# Mutations in a nanobody against a Campylobacterales toxin

The target was a toxin from Campylobacterales, possibly a single domain of it.

Target sequence: MEFVYDKKKNQILFEQRGLTFEQAIEIIAEEGVLLDFQHPNTEEYPNQKIMVISIDHYPHCIPYVMDGEKFILKTIFKDRRFKYLLEETDED

Starting nanobody, numbered sequentially: EVQLVESGGGLVQAGGSLRLSCAASGSISNILNTGWYRQAPGKQRVVVASINNIGYITYSNSVKGRFTISRDNAKNTVYLQMNSLKPEDTAVYYCWLRLSVRTKYWGQGTQVTVSS

Backbone model:
């Protein structure tokens, strides 16, 4: 099982947003993902899924596609709509 | 409320195998991450293996290649298959289950003793 990403995109993410795929991968591995769901536009992105993780106590979305056992990460962006996932406690 | 019950521990000779089970009961909808810790006598609790909700698996270097973690979502059960056991694997093994950023449950632990 492997994470893959475009090195040029990674550099752009760092320059523009202060984010790297390596940072995101570490969080995915050590903490798990808050959500993992199919991209809502299944006509345009039929094979793309979205992970939500917490980076610096803020929700971030990571669109990705699967290629065998490889997770091909596309980008990383903040999304305040998922803030509720960081505020949950013992609720089942 | 969620309760975790570990089973499958015991005494085994070096080179042997054990399979640990961790059954989760209660109101369980989404398991974000789950795995196993162990604590040897007089030592700190350390990570053994984990598996998250996208199927990503981690192992500590000390168990990689010998232990296999798996989960059965229909039964809300996590397994740890332990092969080629060594005396240094002797510990209490705890399963854990994360349901949210802040909600994590631990079991009571199961003793694994590996004799030389």
């Amino acid at each position: 099982m492997e994470f893959v990403y475009d090195k040029k995109k990674n550099q752009i993410l760092f320059e523009q947003r202060g984010l790297t795929f390596e940072q995101a991968i570490e969080i995915i591995a050590e903490e798990g993902v808050l959500l993992d769901f199919q991209h809502p536009n299944t006509e345009e992105y039929p094979n793309q899924k979205i992970m939500v993780i917490s980076i610096d106590h803020y929700p971030h979305c990571i669109p990705y596609v699967m290629d065998g056992e490889k997770f091909i990460l596309k980008t990383i962006f903040k999304d305040r709509r998922f803030k509720y996932l960081l505020e949950e406690t013992d609720e089942d | 409320e969620v309760q975790l019950v570990e089973s499958g521990g015991g005494l085994v000779q070096a080179g042997g195998s054990l399979r640990l089970s961790c059954a989760a009961s209660g109101s369980i909808s989404n398991i974000l991450n789950t795995g196993w810790y162990r604590q040897a006598p007089g030592k700190q609790r350390v990570v053994v293996a984990s598996i998250n909700n996208i199927g990503y698996i981690t192992y500590s270097n000390s168990v990689k290649g010998r232990f296999t973690i798996s989960r059965d979502n229909a039964k809300n059960t996590v397994y740890l298959q332990m092969n080629s056991l060594k005396p240094e694997d002797t510990a209490v093994y705890y399963c854990w289950l994360r349901l949210s950023v802040r909600t994590k449950y631990w079991g009571q632990g199961t003793q694994v003793t590996v004799s030389s």

All structures and binding changes were computed predictions, not laboratory measurements.

## p.Ser27Met + p.Tyr56Met

When p.Ser27Met + p.Tyr56Met was introduced into the starting nanobody, predicted binding improved. In CDR2, Met56 lay against target Met1, Phe3 and Ala29, as tyrosine had. A flexible side chain may have fitted this hydrophobic patch better, although the unchanged contacts did not establish that. CDR1 position 27 had no steady contact before or after. This mutant became the parent, the best design so far.

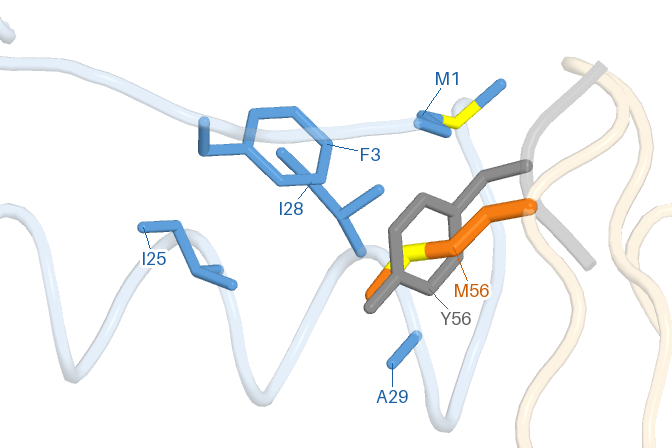
p.Tyr56Met near target Met1, Phe3 and Ala29, with the old side chain gray, the new one orange and target residues blue. Throughout, dashed lines are the polar contacts of just the one model drawn; some don't hold up in repeat predictions, and the text doesn't count them.

## p.Asn52Arg + p.Ile54Lys

When introduced into the parent, p.Asn52Arg + p.Ile54Lys severely impaired predicted binding. In CDR2, Asn52 had hydrogen-bonded to the backbone of target Ile28, while Ile54 rested on target Ile28, Val33 and Phe71. The mutant could not be placed reliably. Long, charged side chains probably suited neither role.

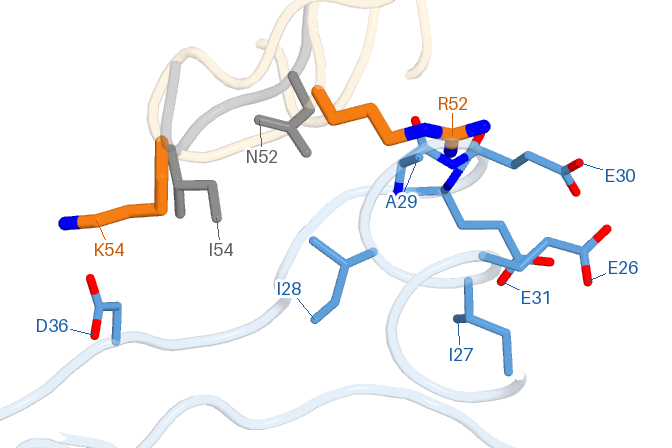
p.Asn52Arg + p.Ile54Lys laid onto the parent's pose, near target Ile28, Ala29 and Asp36.

## p.Asn53Ser + p.Met56Tyr

Grafting p.Asn53Ser + p.Met56Tyr onto the parent greatly loosened its predicted grip, leaving the pose uncertain. Asn53 of CDR2 had hydrogen-bonded to the backbone of target Val33, which the shorter serine might not reach. Tyr56 had been accommodated in the starting design, so suspicion fell more on Ser53, though neither mutation was tested alone.

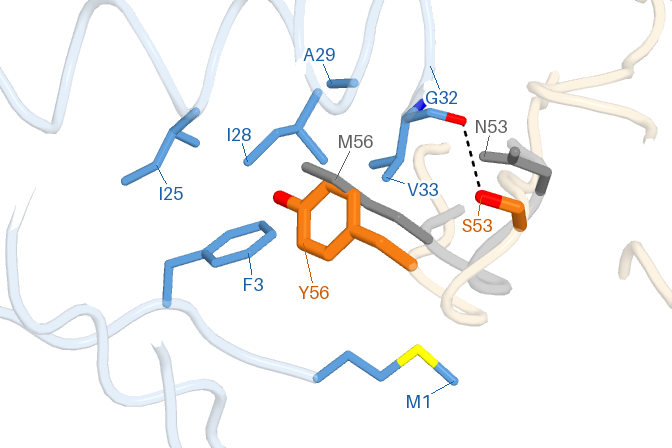
p.Asn53Ser + p.Met56Tyr near target Met1, Phe3, Ala29 and Val33.

## p.Leu32Asn + p.Val101His

With p.Leu32Asn + p.Val101His in the parent, predicted binding declined, and no dependable pose emerged. Leu32 of CDR1 had only grazed target Glu31 through Leu34, whereas Val101 of CDR3 had sat against target Leu34 and Ser54. Both replacements were more polar and may have weakened the packing around target Leu34.

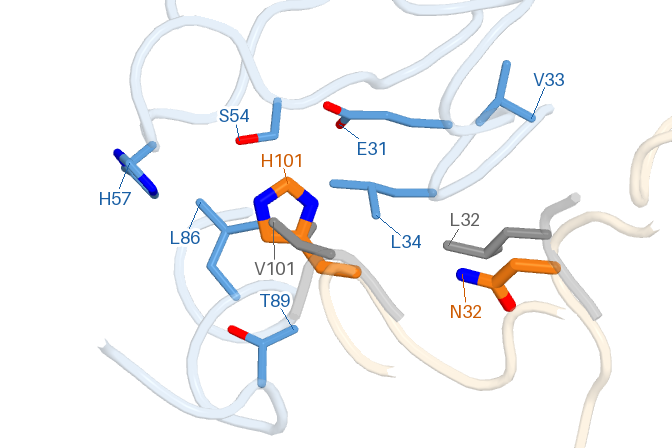
p.Leu32Asn + p.Val101His near target Glu31, Val33, Leu34 and Ser54.

## p.Met56Ile + p.Arg102Tyr

In this binder, p.Met56Ile + p.Arg102Tyr impaired predicted binding and left the placement unresolved. Isoleucine kept position 56 hydrophobic, but its branched shape may have fitted target Met1, Phe3 and Ala29 less well. Arg102 of CDR3 had no steady contact in this parent, though losing its charge near an acidic region could also have mattered.

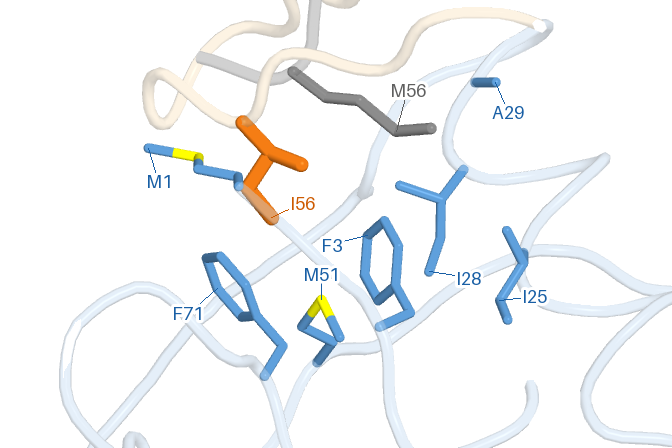
p.Met56Ile near target Met1, Phe3 and Ala29.

## p.Ile54Val + p.Ser100Asn

Grafting on p.Ile54Val + p.Ser100Asn loosened the modelled grip, and the mutant had no trustworthy pose. Valine, one carbon smaller, may have covered target Ile28, Val33 and Phe71 less fully. Ser100 of CDR3 had only brushed target Glu88.

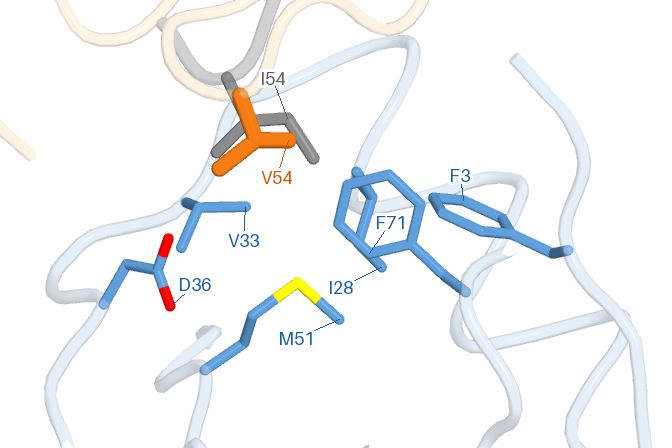
p.Ile54Val near target Ile28, Val33 and Phe71.

## p.Ile54Val + p.Leu99Ser

When p.Ile54Val + p.Leu99Ser was introduced, predicted binding declined, again without a reliable pose. Leu99 of CDR3 had no steady target contact to lose. With Val54 common to two weaker mutants, reduced hydrophobic packing at that position was a plausible cause.

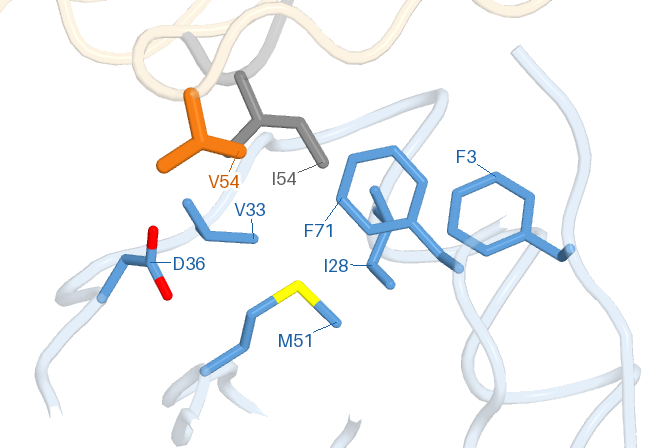
p.Ile54Val beside target Phe3, Ile28, Val33 and Phe71.

## p.Ile54Leu + p.Arg102Asn

Introduced into the parent, p.Ile54Leu + p.Arg102Asn impaired computed binding, and the pose was uncertain. Leucine matched isoleucine in size but branched differently, suggesting that shape mattered against target Ile28, Val33 and Phe71. The loss of Arg102's charge remained an alternative explanation.

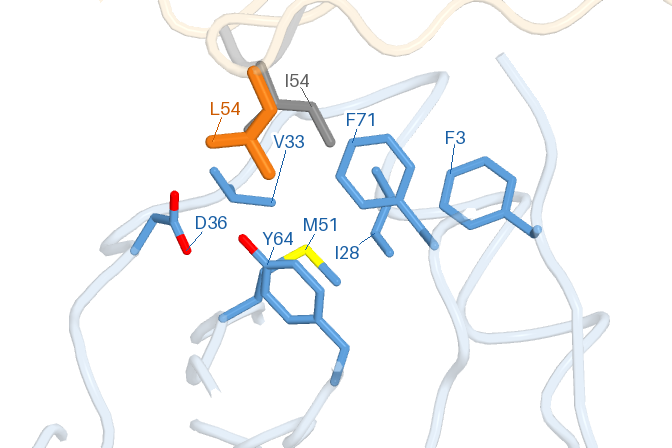
p.Ile54Leu near target Ile28, Val33 and Phe71.

## p.Leu32Ile + p.Met56Phe

Grafting p.Leu32Ile + p.Met56Phe onto the parent sharply loosened its predicted grip, with no settled placement. A rigid ring may have followed target Met1, Phe3 and Ala29 less well than methionine, but tyrosine had fitted there originally. Ile32 could instead have disturbed CDR1, despite Leu32's marginal contacts.

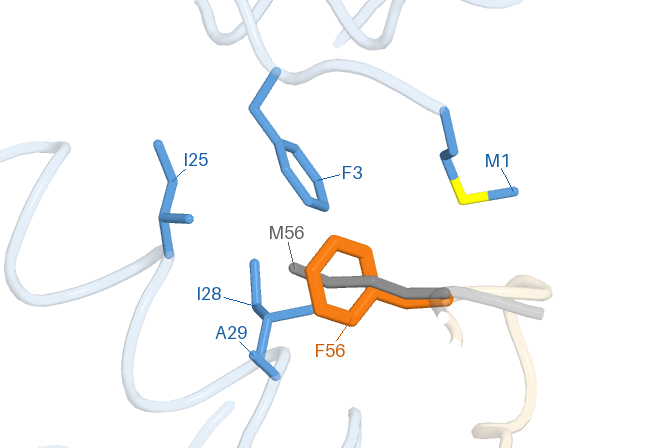
p.Met56Phe near target Met1, Phe3 and Ala29.

## p.Leu32Thr + p.Val101Trp

When p.Leu32Thr + p.Val101Trp was introduced, predicted binding held roughly steady. Thr32 hydrogen-bonded to the backbone of target Glu31. Trp101 kept target Leu34 and traded target Ser54 for His57 and Leu86, while binder Asn52 gained contact with target Gly32. There appeared to be room for a large side chain at 101, but the new contacts brought no clear benefit, and the parent was retained.

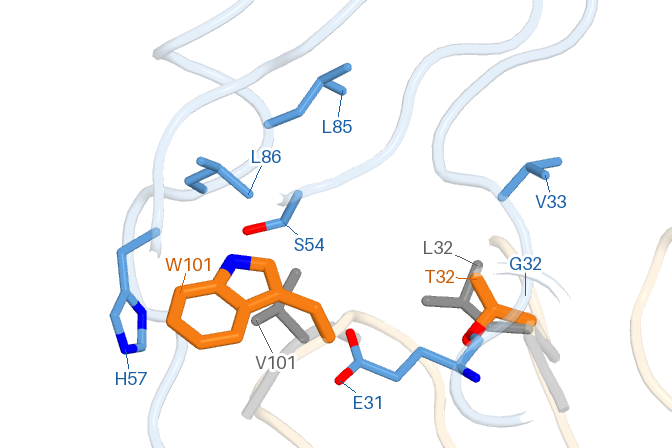
p.Leu32Thr + p.Val101Trp near target Glu31, Ser54, His57 and Leu86.

## p.Ser29Arg + p.Asn33Thr

When introduced into this binder, the CDR1 pair p.Ser29Arg + p.Asn33Thr improved predicted binding. Thr33 still touched target Glu31 but lacked asparagine's hydrogen bond to the backbone of target Ala29. Position 29 had no steady contact as serine or arginine. The contacts therefore did not explain the gain, though added positive charge may have suited the acidic surface. This mutant became the parent.

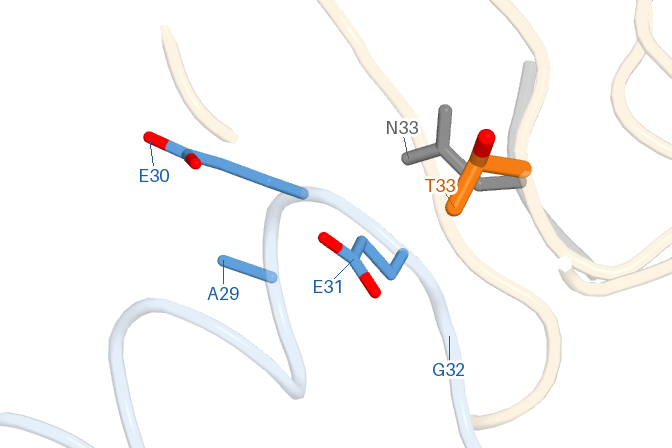
p.Asn33Thr near target Ala29, Glu30, Glu31 and Gly32.

## p.Asn53Thr + p.Thr103Ile

Grafting on p.Asn53Thr + p.Thr103Ile greatly loosened the predicted grip, and the binder could not be positioned reliably. Asn53 had bonded to the backbone of target Val33, and Thr103 of CDR3 to target Glu88. Threonine may have been too short at 53, while isoleucine lacked the hydroxyl used at 103.

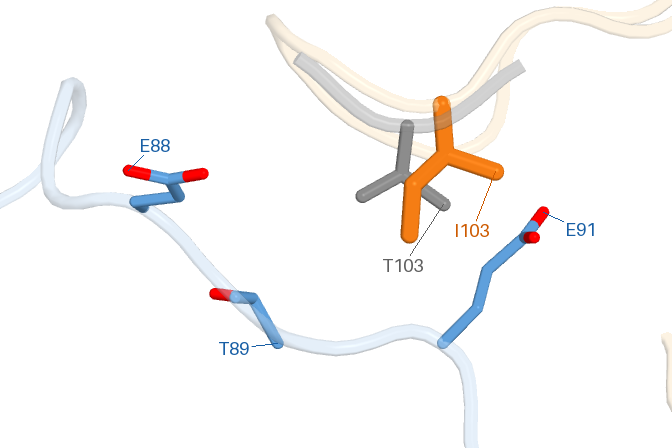
p.Thr103Ile near target Glu88, Thr89 and Glu91.

## p.Leu32Ile + p.Asn53Glu

With p.Leu32Ile + p.Asn53Glu introduced, predicted binding declined steeply, leaving no credible pose. Glutamate could not donate a hydrogen bond as asparagine could, and brought negative charge toward an acidic target. This fitted a need for Asn53 at target Val33, but Ile32 had also appeared in an earlier severe loss and could not be excluded.

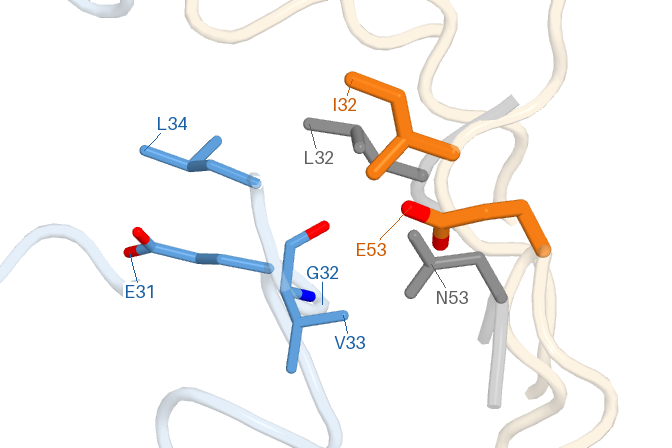
p.Leu32Ile + p.Asn53Glu near target Glu31, Gly32, Val33 and Leu34.

## p.Asn30Lys + p.Leu99Ala

Introduced into the parent, p.Asn30Lys + p.Leu99Ala improved modelled binding. Neither original residue had made a steady contact. Now Lys30 of CDR1 formed a salt bridge with target Glu88, and Ala99 nestled against target Asp90. Binder Thr33 exchanged its contact with target Glu31 for a hydrogen bond to the backbone of target Gly32. Complementary charge and a smaller side chain may together have let the acidic loop approach. This mutant became the parent.

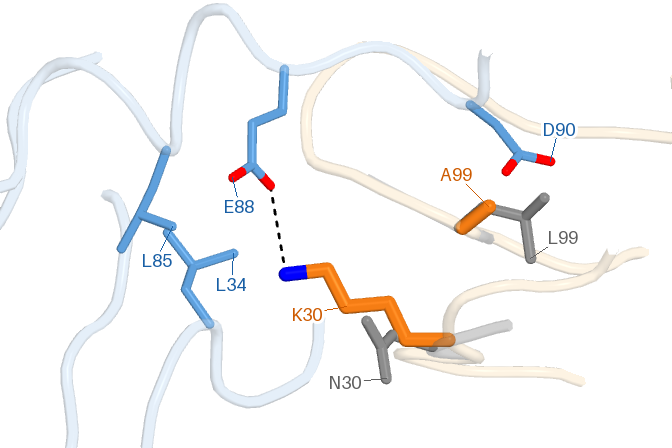
p.Asn30Lys + p.Leu99Ala near target Glu88 and Asp90.

## p.Ile54Tyr + p.Ala99Met

Grafting p.Ile54Tyr + p.Ala99Met onto the parent greatly loosened its predicted grip. Tyr54 kept target Val33 but left Ile28 for Leu35 and Asp36, bonding to the latter's backbone. Met99 lost target Asp90. The Lys30 salt bridge and Asn52's bond to target Ile28 also disappeared. Binder Thr33 shifted from target Gly32 to Ala29 and Glu31, and binder Tyr37 met target Glu30. The bulkier pair apparently displaced the binder, with new contacts failing to compensate.

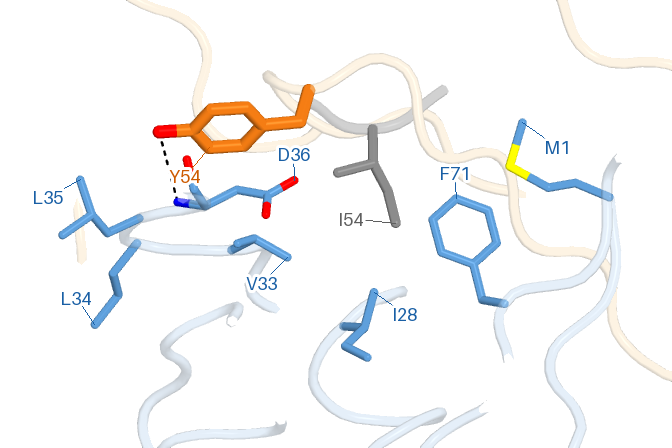
p.Ile54Tyr near target Ile28, Val33, Leu35 and Asp36.

## p.Met27Lys + p.Lys30His

When p.Met27Lys + p.Lys30His was introduced, predicted binding declined. Lys27 lost methionine's faint contact with target Asp90. His30, shorter than lysine and mostly uncharged, lost the salt bridge to target Glu88. Binder Arg102 and Thr103 picked up contacts with that glutamate, apparently without making up the difference. The placement of positive charge seemed to matter, and the parent was retained.

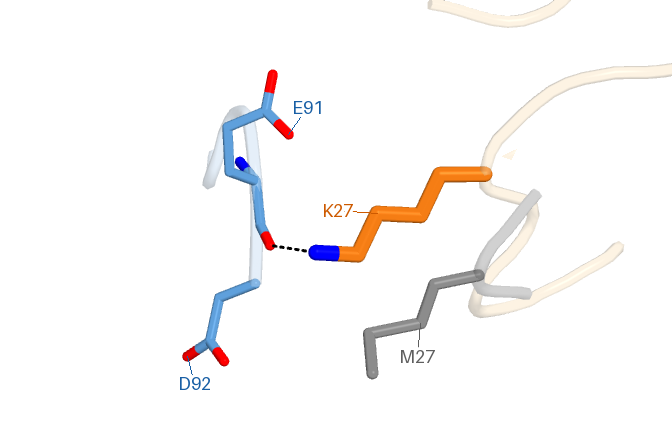
p.Met27Lys near target Glu91 and Asp92.

## The resulting design

The best design carried p.Ser27Met + p.Ser29Arg + p.Asn30Lys + p.Asn33Thr + p.Tyr56Met + p.Leu99Ala. It was predicted to bind far better than the start, with moderate confidence in the interface.

Final sequence: EVQLVESGGGLVQAGGSLRLSCAASGMIRKILTTGWYRQAPGKQRVVVASINNIGMITYSNSVKGRFTISRDNAKNTVYLQMNSLKPEDTAVYYCWLRASVRTKYWGQGTQVTVSS

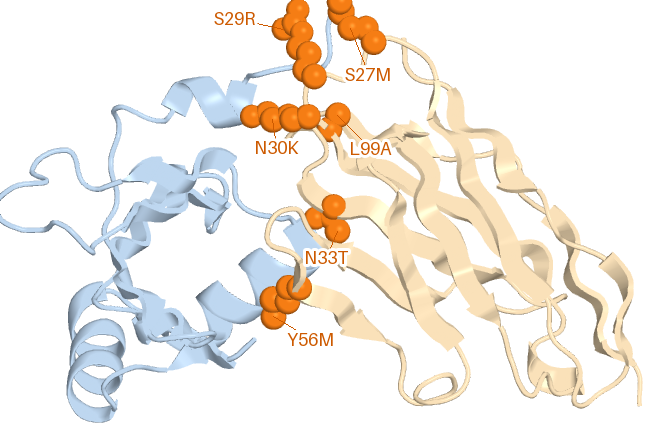
The final complex, with the target pale blue, the binder pale orange and side chains differing from the start as orange spheres.

## What the predictions favored

Mutations came in pairs, so individual preferences remained inferences. In CDR2, the predictions favored asparagines at 52 and 53, bonding to the backbones of target Ile28 and Val33. Beside them, they favored isoleucine at 54 against those same residues and flexible methionine at 56 against target Met1, Phe3 and Ala29.

At the target's acidic C-terminal region, they favored binder Lys30 paired with Glu88 and a small Ala99 beside Asp90. In the final model, binder Arg29, Ser100 and Arg102 bonded to the backbones of target Glu91, Glu88 and Leu86, respectively, while binder Thr103 and Tyr105 met target Asp90. Binder Thr33 bonded to the backbone of target Gly32. A hydrophobic residue at 101 covered target Leu34 and Leu86, with tryptophan tolerated alongside Thr32.

The predictions argued against replacing Asn52, Asn53 or Ile54, even conservatively, and against branched or aromatic residues at 56. They also disfavored mutants carrying Ile32, bulk at 99 or a loss of positive charge at 30 or 102. Additional contacts alone were no assurance of better predicted binding.